Side-chain preferences of an antibody Fv against a Methylorubrum DUF4258 protein

The target is a DUF4258 domain-containing protein from Methylorubrum, and the sequence used here may represent only one domain of it.

Target sequence: MDTQSIDVSYQAEPGYDRLSDSEKAEVADRLGNPAAHPELHRHVADDRVLTRIGRTKRVLWTRSEDGRARILSVVDRAGL

The binder is an antibody Fv comprising the variable domains of a heavy chain (HC) and a light chain (LC).

Starting design: VH: EVQLVESGGGLVKPGGSLKLSCTASGFTFSDSYMSWVRQTPEKRLEWVAFISKDGSRKYYPDTVKGRFTISRDNAENTLYLQMSSLKSEDTAIYYCARLTEYNFDYWGLGTTLTVSS VL: DIQMTQSPSSLSASLGGRVTITCKASQDIIIFLAWYQHKPGKGPRLLIHYTDTLQPGIPSRFSGSGSGRDYSFSISNLEPEDVATYYCLQTLEGFSFGAGTKLELK

Predicted structure:
Amino acid sequence: MDTQSIDVSYQAEPGYDRLSDSEKAEVADRLGNPAAHPELHRHVADDRVLTRIGRTKRVLWTRSEDGRARILSVVDRAGL
Amino acid sequence: EVQLVESGGGLVKPGGSLKLSCTASGFTFSDSYMSWVRQTPEKRLEWVAFISKDGSRKYYPDTVKGRFTISRDNAENTLYLQMSSLKSEDTAIYYCARLTEYNFDYWGLGTTLTVSS
Amino acid sequence: DIQMTQSPSSLSASLGGRVTITCKASQDIIIFLAWYQHKPGKGPRLLIHYTDTLQPGIPSRFSGSGSGRDYSFSISNLEPEDVATYYCLQTLEGFSFGAGTKLELK
């Protein structure tokens, strides 16, 4: 997993830590190349993106000025 | 059953220091993020600090950064808040709380700090 | 910083009735809103997270809804134990509480 390209905001740390290693790898892959799976990303206000991870989990993130993905929240909720 | 018991509150003059403690039981303390949240005399709730499971990452709002230090002793199931350079606006009930992805899910009963001349 | 405007600051309602409390965020917080109950001499109690998900053990007469910047919390079939102050909390970016709503029974 390319964890050097992912920045986890402090309020998101508890949720991110609960992800499995395979889910964390999925986060790095999907946030690192969002164009590969456009159907998994929903753009929301203020340049934020909701990205599906696995079956029911979502990661809210934004692209920082330095090019890294910044995770704002991790949530396990279907239909979001 | 989750229990969080705060202690160490009291009366302190402006500029003074005080260390709060919180003893945890009923869950694996070392597997949880822990936090401090305070209630002001105006009944406002304000987040004060949180700390990662192993104590290596600590976070504060700007209002207390540089004056307060959160710490933990996982062998003693105890959370701490070292406060210094205290101001009258730090007067509050201080709660120990467990932090999860669902926010602050269990809270203690609180310990009161009064900062007054 | 995300500011939460909670209304009303206090309300009074009859036993068995229904009340609704609102919180408005200064920006879109998507679903990242929780509701707390606080009684004097006790710590706050988490009732609802993610806008509408009840914590285990919380009666279904408590409910939440909302999206974007606008969120509501309701209690139906009011009971004497519901006398408390209620707070919303946003967790999208940092942690910001609403100012609280003091609920009293008539």

Numbering runs sequentially along each chain. Binder residues carry the prefix HC or LC, and unprefixed residues belong to the target. All structures are predicted, and the effect of each swap is inferred from those predictions without any measurement.

The site combines a helical stretch (Y10, Q11, E13, P14, D17 and R18), a strand surface (including V44, A45, R48, L60, L72, S73 and V75) and the loop residues R77 and L80. The heavy chain initially covers the helical stretch, while the light chain spans the strands and loop and reaches Y10 and Q11. Each candidate is built on and compared with the baseline, the best design up to that point.

(1) The combination HC T100S + LC F32L is favored by the calculation and becomes the baseline. In CDR-H3, serine only grazes P14, as threonine did. In CDR-L1, leucine keeps the phenylalanine's contact with S73 but loses V75. Meanwhile LC I30 gains packing on R48 and LC L92 on L72, and LC Y50 trades its backbone hydrogen bond with R77 for packing. Smaller side chains may let the loops settle against the strands, although neither swap can be credited alone.

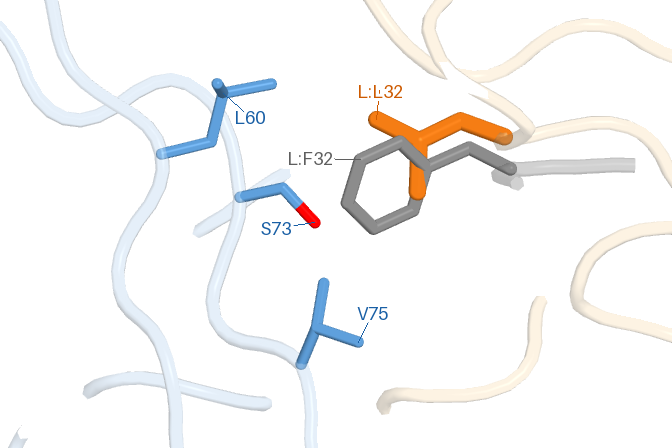
LC F32L near L60, S73 and V75, with the old side chain in gray, the new one in orange and target residues in blue. In every panel, a dashed line is a polar contact in that particular model; the text counts only contacts that most of the models share.

(2) HC Y33N + LC T53E is strongly disfavored. The CDR-H1 tyrosine lies against E13, P14 and D17 and hydrogen-bonds to D17, whereas asparagine hardly reaches them. In CDR-L2, glutamate turns a marginal contact with R77 into a salt bridge, while LC Y50 stops packing there. The new charge pair does not rescue the candidate; loss of the ring is a plausible cause, but the swaps are confounded.

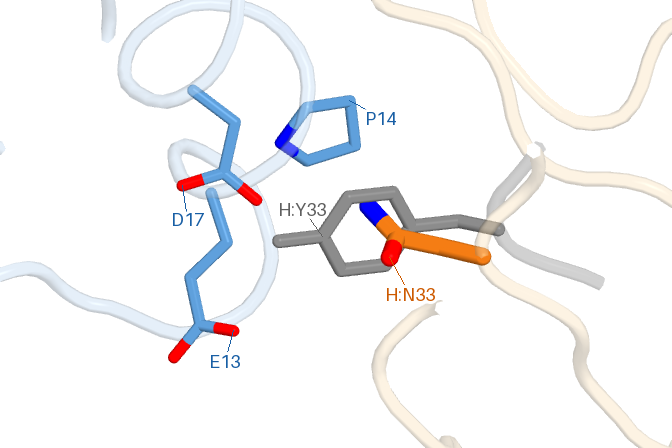
HC Y33N beside E13, P14 and D17.

(3) With HC Y33I alone, the candidate is heavily disfavored. No reliable pose emerges to replace the tyrosine's arrangement over E13, P14 and D17. Isoleucine is hydrophobic but short and branched, which suggests that hydrophobicity cannot substitute for a flat ring on this helix.

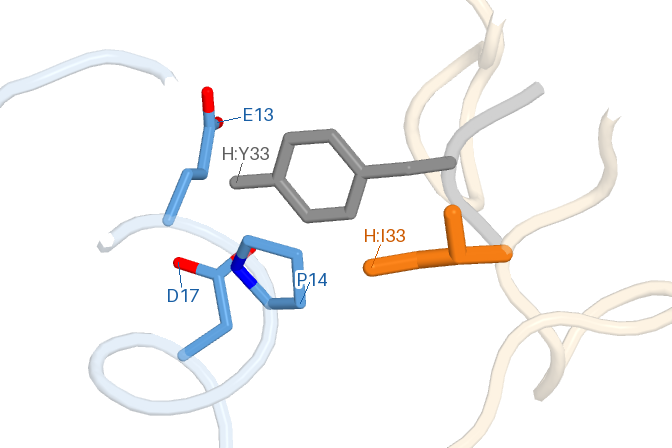
HC Y33I with E13, P14 and D17.

(4) For LC L92W, in CDR-L3, the calculation is strongly unfavorable. Tryptophan retains the leucine's backbone hydrogen bond to Q11 and its packing on R48 and L72, and adds L60; HC Y102 also gains contact with V74. However, LC I30 leaves R48, LC L32 leaves S73, and LC G94 loses its backbone hydrogen bond to Q11. The bulky indole appears to make its contacts at its neighbors' expense.

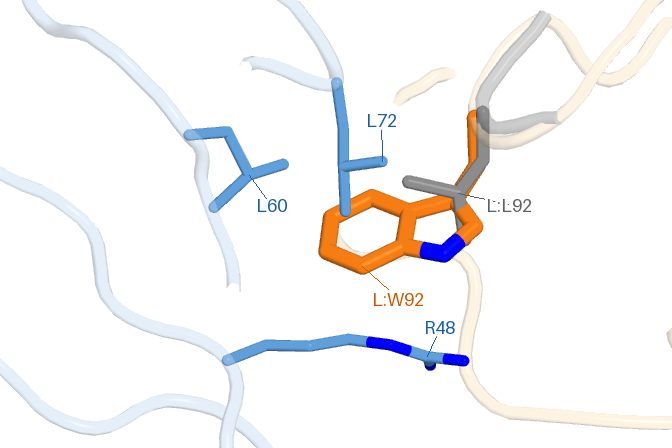
LC L92W among R48, L60 and L72.

(5) HC Y33F is favored and is carried forward. Phenylalanine preserves the packing on E13, P14 and D17 while giving up the hydroxyl's hydrogen bond to D17. That aspartate now forms a salt bridge with HC K53, and LC L92 gains contact with L60. The ring seems to be the useful part of tyrosine, and removing the hydroxyl may free D17 for a charged partner.

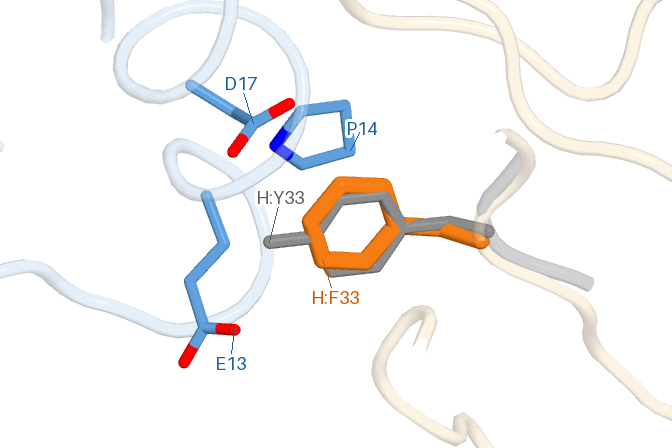
HC Y33F against E13, P14 and D17.

(6) HC F50V, in CDR-H2, is disfavored by a wide margin. The baseline phenylalanine rests on Y10, E13 and P14, but with valine the complex cannot be placed confidently. Valine is probably too small to span the space between the target's tyrosine and the next helical turn.

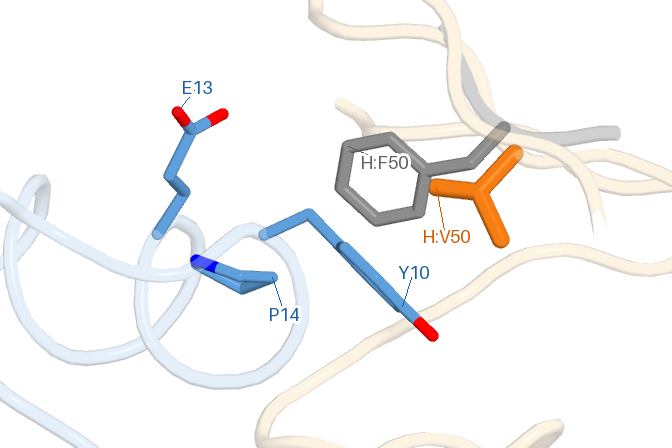
HC F50V near Y10, E13 and P14.

(7) The pair HC F50S + LC D52N is also strongly disfavored. Serine keeps no stable contact where the ring met Y10, E13 and P14. In CDR-L2, asparagine reduces the salt bridge with R77 to a hydrogen bond, while LC Y50 regains its backbone bond to that arginine. Either swap could contribute, though the valine result suggests that losing the ring is enough.

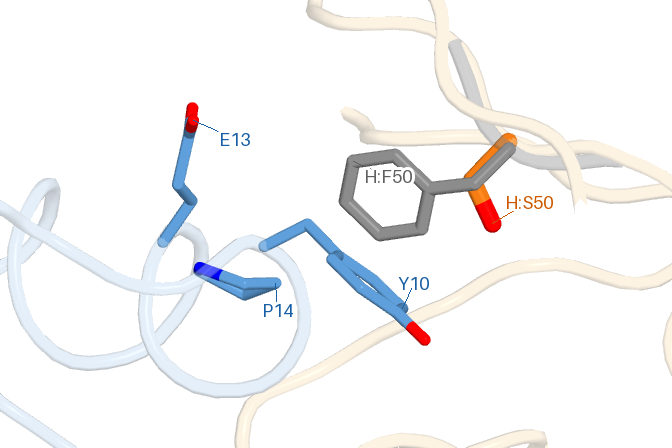
HC F50S near Y10, E13 and P14.

(8) LC I30Y leaves the calculation essentially indifferent, and the baseline stands. This CDR-L1 isoleucine packs on V44 and L60, and tyrosine extends the coverage to R48. In exchange, LC D28 loses A45, and LC L92 loses R48 and L60. The larger residue seems merely to redistribute packing over the strands.

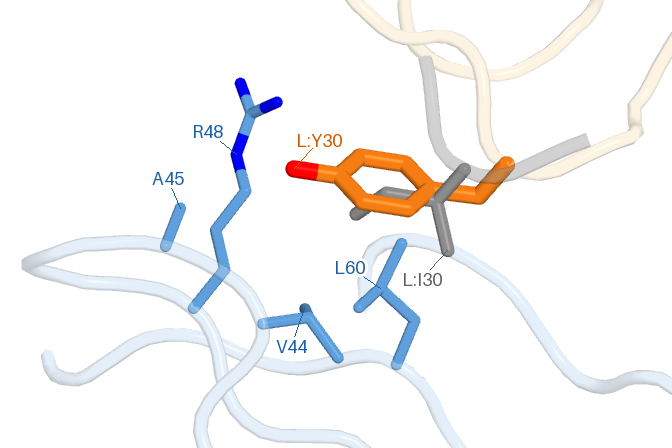
LC I30Y alongside V44, A45, R48 and L60.

(9) LC G94K, in CDR-L3, is disfavored. Glycine makes a backbone hydrogen bond with Q11; lysine loses it and only brushes Y10 and Q11, while HC F50 slips off P14. A side chain here may obstruct the close approach of the loop or restrict a backbone conformation that glycine allows.

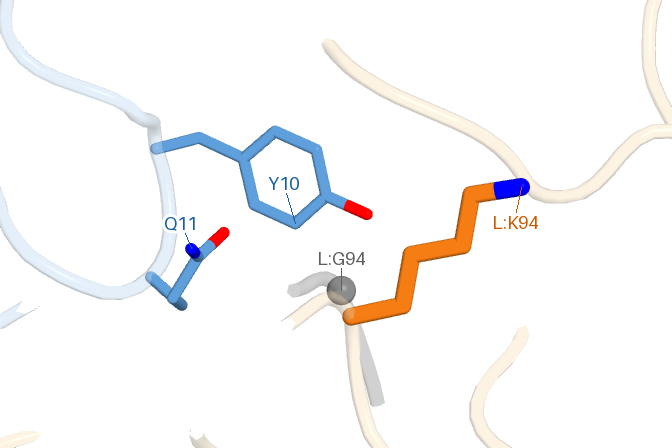
LC G94K beside Y10 and Q11.

(10) With LC G94F, the result is strongly unfavorable. No dependable pose is obtained, so the fate of the bond to Q11 cannot be read. A rigid ring is presumably harder to accommodate than flexible lysine, consistent with a position that has little spare room.

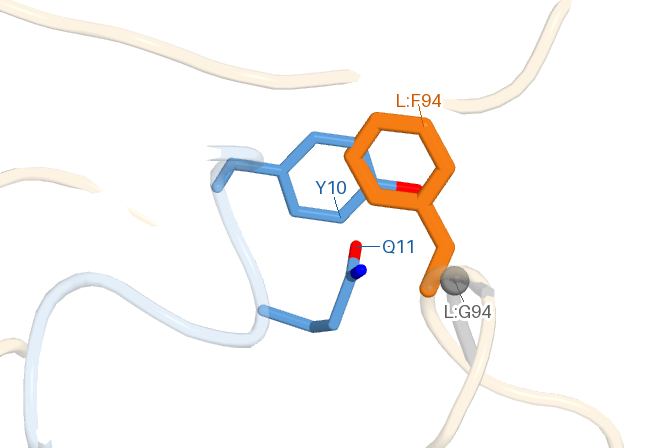
LC G94F laid onto the earlier design's pose, with Y10 and Q11.

(11) HC S100V is markedly disfavored, by a large margin. The CDR-H3 serine only skims P14, and valine only skims R18. Packing is lost elsewhere, between HC F50 and P14, LC D28 and A45, and LC L92 and R48. The residue's own contacts do not explain the penalty. Since similarly shaped threonine supported the starting interface, the loop may need a hydroxyl here.

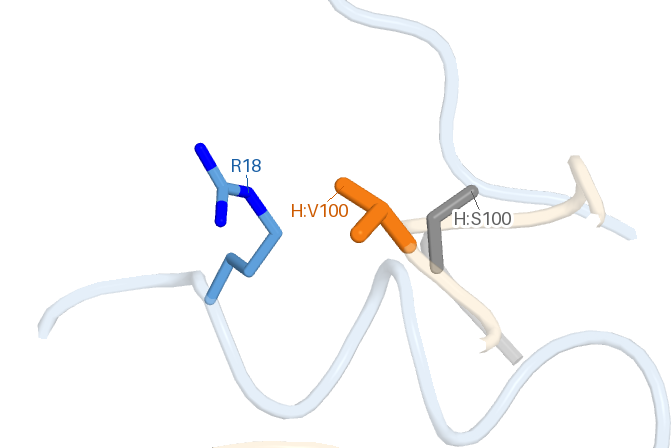
HC S100V near R18.

(12) Together, HC F33Y + HC R57K are disfavored. The restored tyrosine covers E13, P14 and D17 but does not recover its hydrogen bond. In CDR-H2, lysine keeps the arginine's salt bridge with E13 without its packing, and HC F50 loses P14. The earlier preference for phenylalanine points toward HC position 33, but this pair cannot apportion the cost.

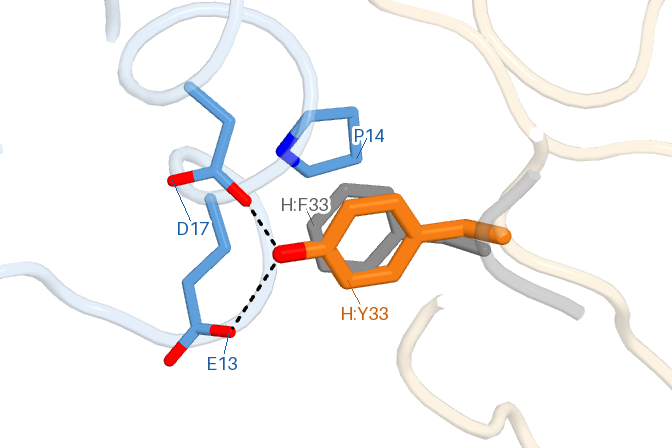
HC F33Y against E13, P14 and D17.

(13) HC F33V is severely disfavored. As with isoleucine, no credible pose remains once the ring over E13, P14 and D17 is removed. Both residues branch close to the backbone, and probably neither can present a broad face to the helix.

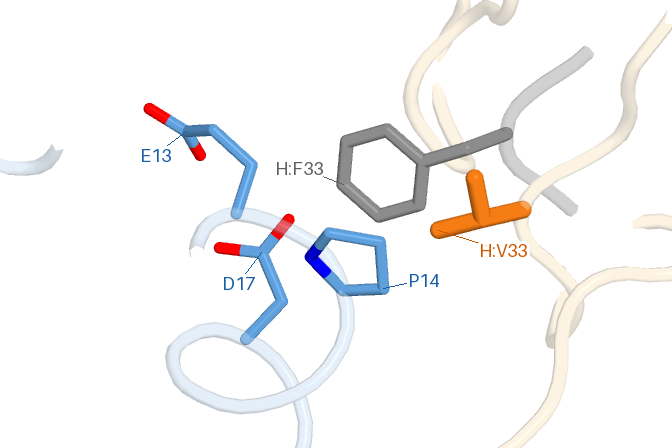
HC F33V with E13, P14 and D17.

(14) HC N103G, in CDR-H3, is favored and enters the baseline. Neither asparagine nor glycine makes persistent contact with the target. Elsewhere, HC F50 loses P14, HC Y59 loses its hydrogen bond to E13, and LC Y50 stops packing on R77. The contacts therefore do not account for the gain; greater conformational freedom in the loop is one possibility.

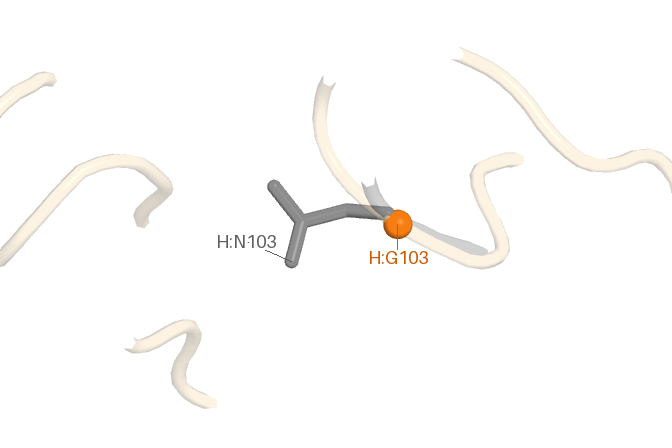
HC N103G, with no target residue close enough to be drawn.

(15) The calculation for HC F50W comes out unfavorable. Tryptophan packs on Y10 and E13 just as phenylalanine does, while LC Y50 regains R77 and LC L92 loses R48. The penalty is milder than with valine, suggesting that an aromatic ring suits this position but a larger one disturbs the fit.

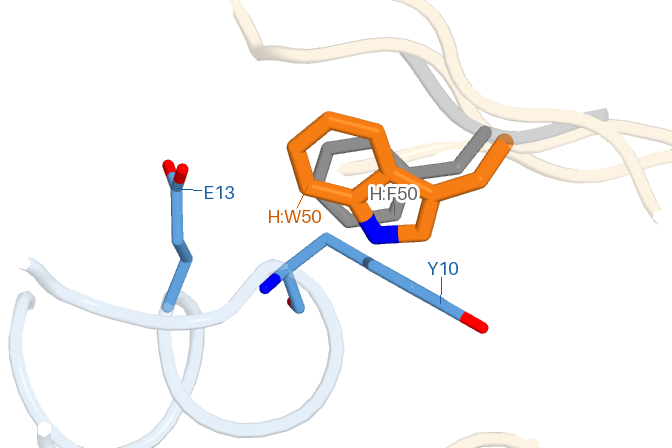
HC F50W against Y10 and E13.

(16) HC F33N is disfavored. Asparagine touches P14 and hydrogen-bonds to D17, but gives up the ring's packing on E13 and D17. The HC K53 salt bridge with D17 disappears, while LC Y50 regains R77. The polar contact may explain why asparagine is tolerated better here than isoleucine or valine. As with tyrosine, though, a hydrogen bond to D17 seems a poor alternative to the lysine's charge.

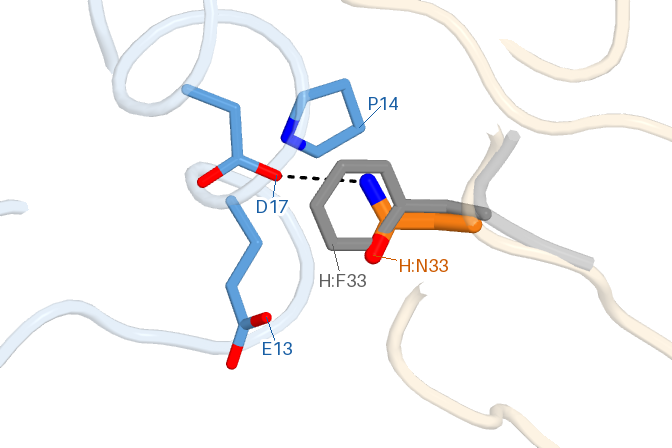
HC F33N beside E13, P14 and D17.

(17) LC I31W + LC L92S is disfavored as well. In CDR-L1, tryptophan keeps the isoleucine's contact with R77 but exchanges L80 for V75. Serine loses the leucine's backbone bond to Q11 and its packing on R48, L60 and L72. LC Q27 also loses its hydrogen bond to R48, although LC I30 and LC Y50 gain packing. An underfilled hydrophobic patch is a likely cost, but the swaps are not separated.

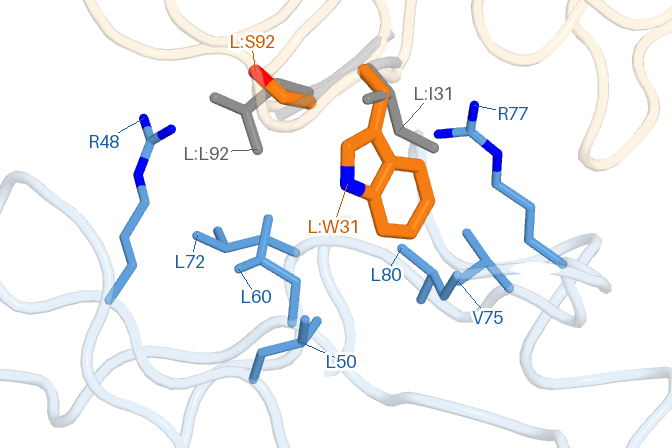
LC L92S + LC I31W with R48, L50, L60, L72, V75, R77 and L80.

(18) On its own, HC R57K is neither favored nor disfavored, and it is not retained. Lysine maintains the salt bridge with E13 without the arginine's packing, and LC Y50 regains R77. Positive charge appears sufficient here. This also implicates HC F33Y in the cost of candidate 12, although the baselines differ.

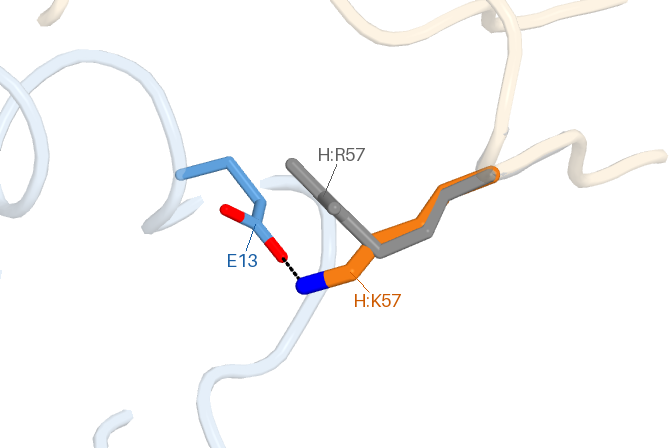
HC R57K beside E13.

The best design is candidate 14, which carries HC Y33F + HC T100S + HC N103G + LC F32L. The calculation strongly favors it over the start and predicts its interface with confidence.

Final design: VH: EVQLVESGGGLVKPGGSLKLSCTASGFTFSDSFMSWVRQTPEKRLEWVAFISKDGSRKYYPDTVKGRFTISRDNAENTLYLQMSSLKSEDTAIYYCARLSEYGFDYWGLGTTLTVSS VL: DIQMTQSPSSLSASLGGRVTITCKASQDIIILLAWYQHKPGKGPRLLIHYTDTLQPGIPSRFSGSGSGRDYSFSISNLEPEDVATYYCLQTLEGFSFGAGTKLELK

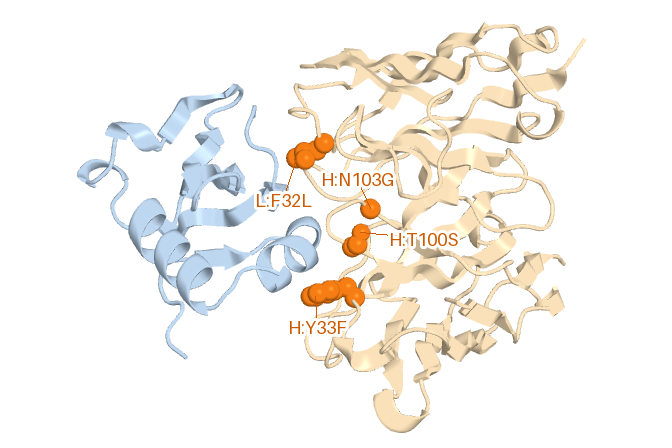
The final complex, with the target in pale blue, the binder in pale orange and side chains that differ from the start as orange spheres.

On the helix, the predictions favor phenylalanine at HC 33, over E13, P14 and D17, and at HC 50, against Y10 and E13. HC W47, HC Y59 and LC F95 complete the aromatic surround of Y10. Complementary charges border this packing: HC K53 meets D17, arginine or lysine at HC 57 meets E13, and HC E101 meets R18. On the light-chain side, LC E93 pairs with R48 and LC D52 with R77. Of these charged positions, only HC 57 is varied in isolation.

Against the strands, the predictions favor a medium-sized hydrophobe at LC 92, where leucine covers R48, L60 and L72, and glycine at LC 94, whose backbone meets Q11. LC 30 accepts isoleucine or tyrosine. Glycine is preferred at HC 103, while serine at HC 100 and leucine at LC 32 are supported only as a pair. The changes to avoid are losing either phenylalanine ring on the helix, introducing tryptophan at HC 50 or LC 92, adding a bulky side chain at LC 94, and placing valine at HC 100. Across this site, the calculation appears to favor side chains that fit without displacing their neighbors over those that simply add contacts.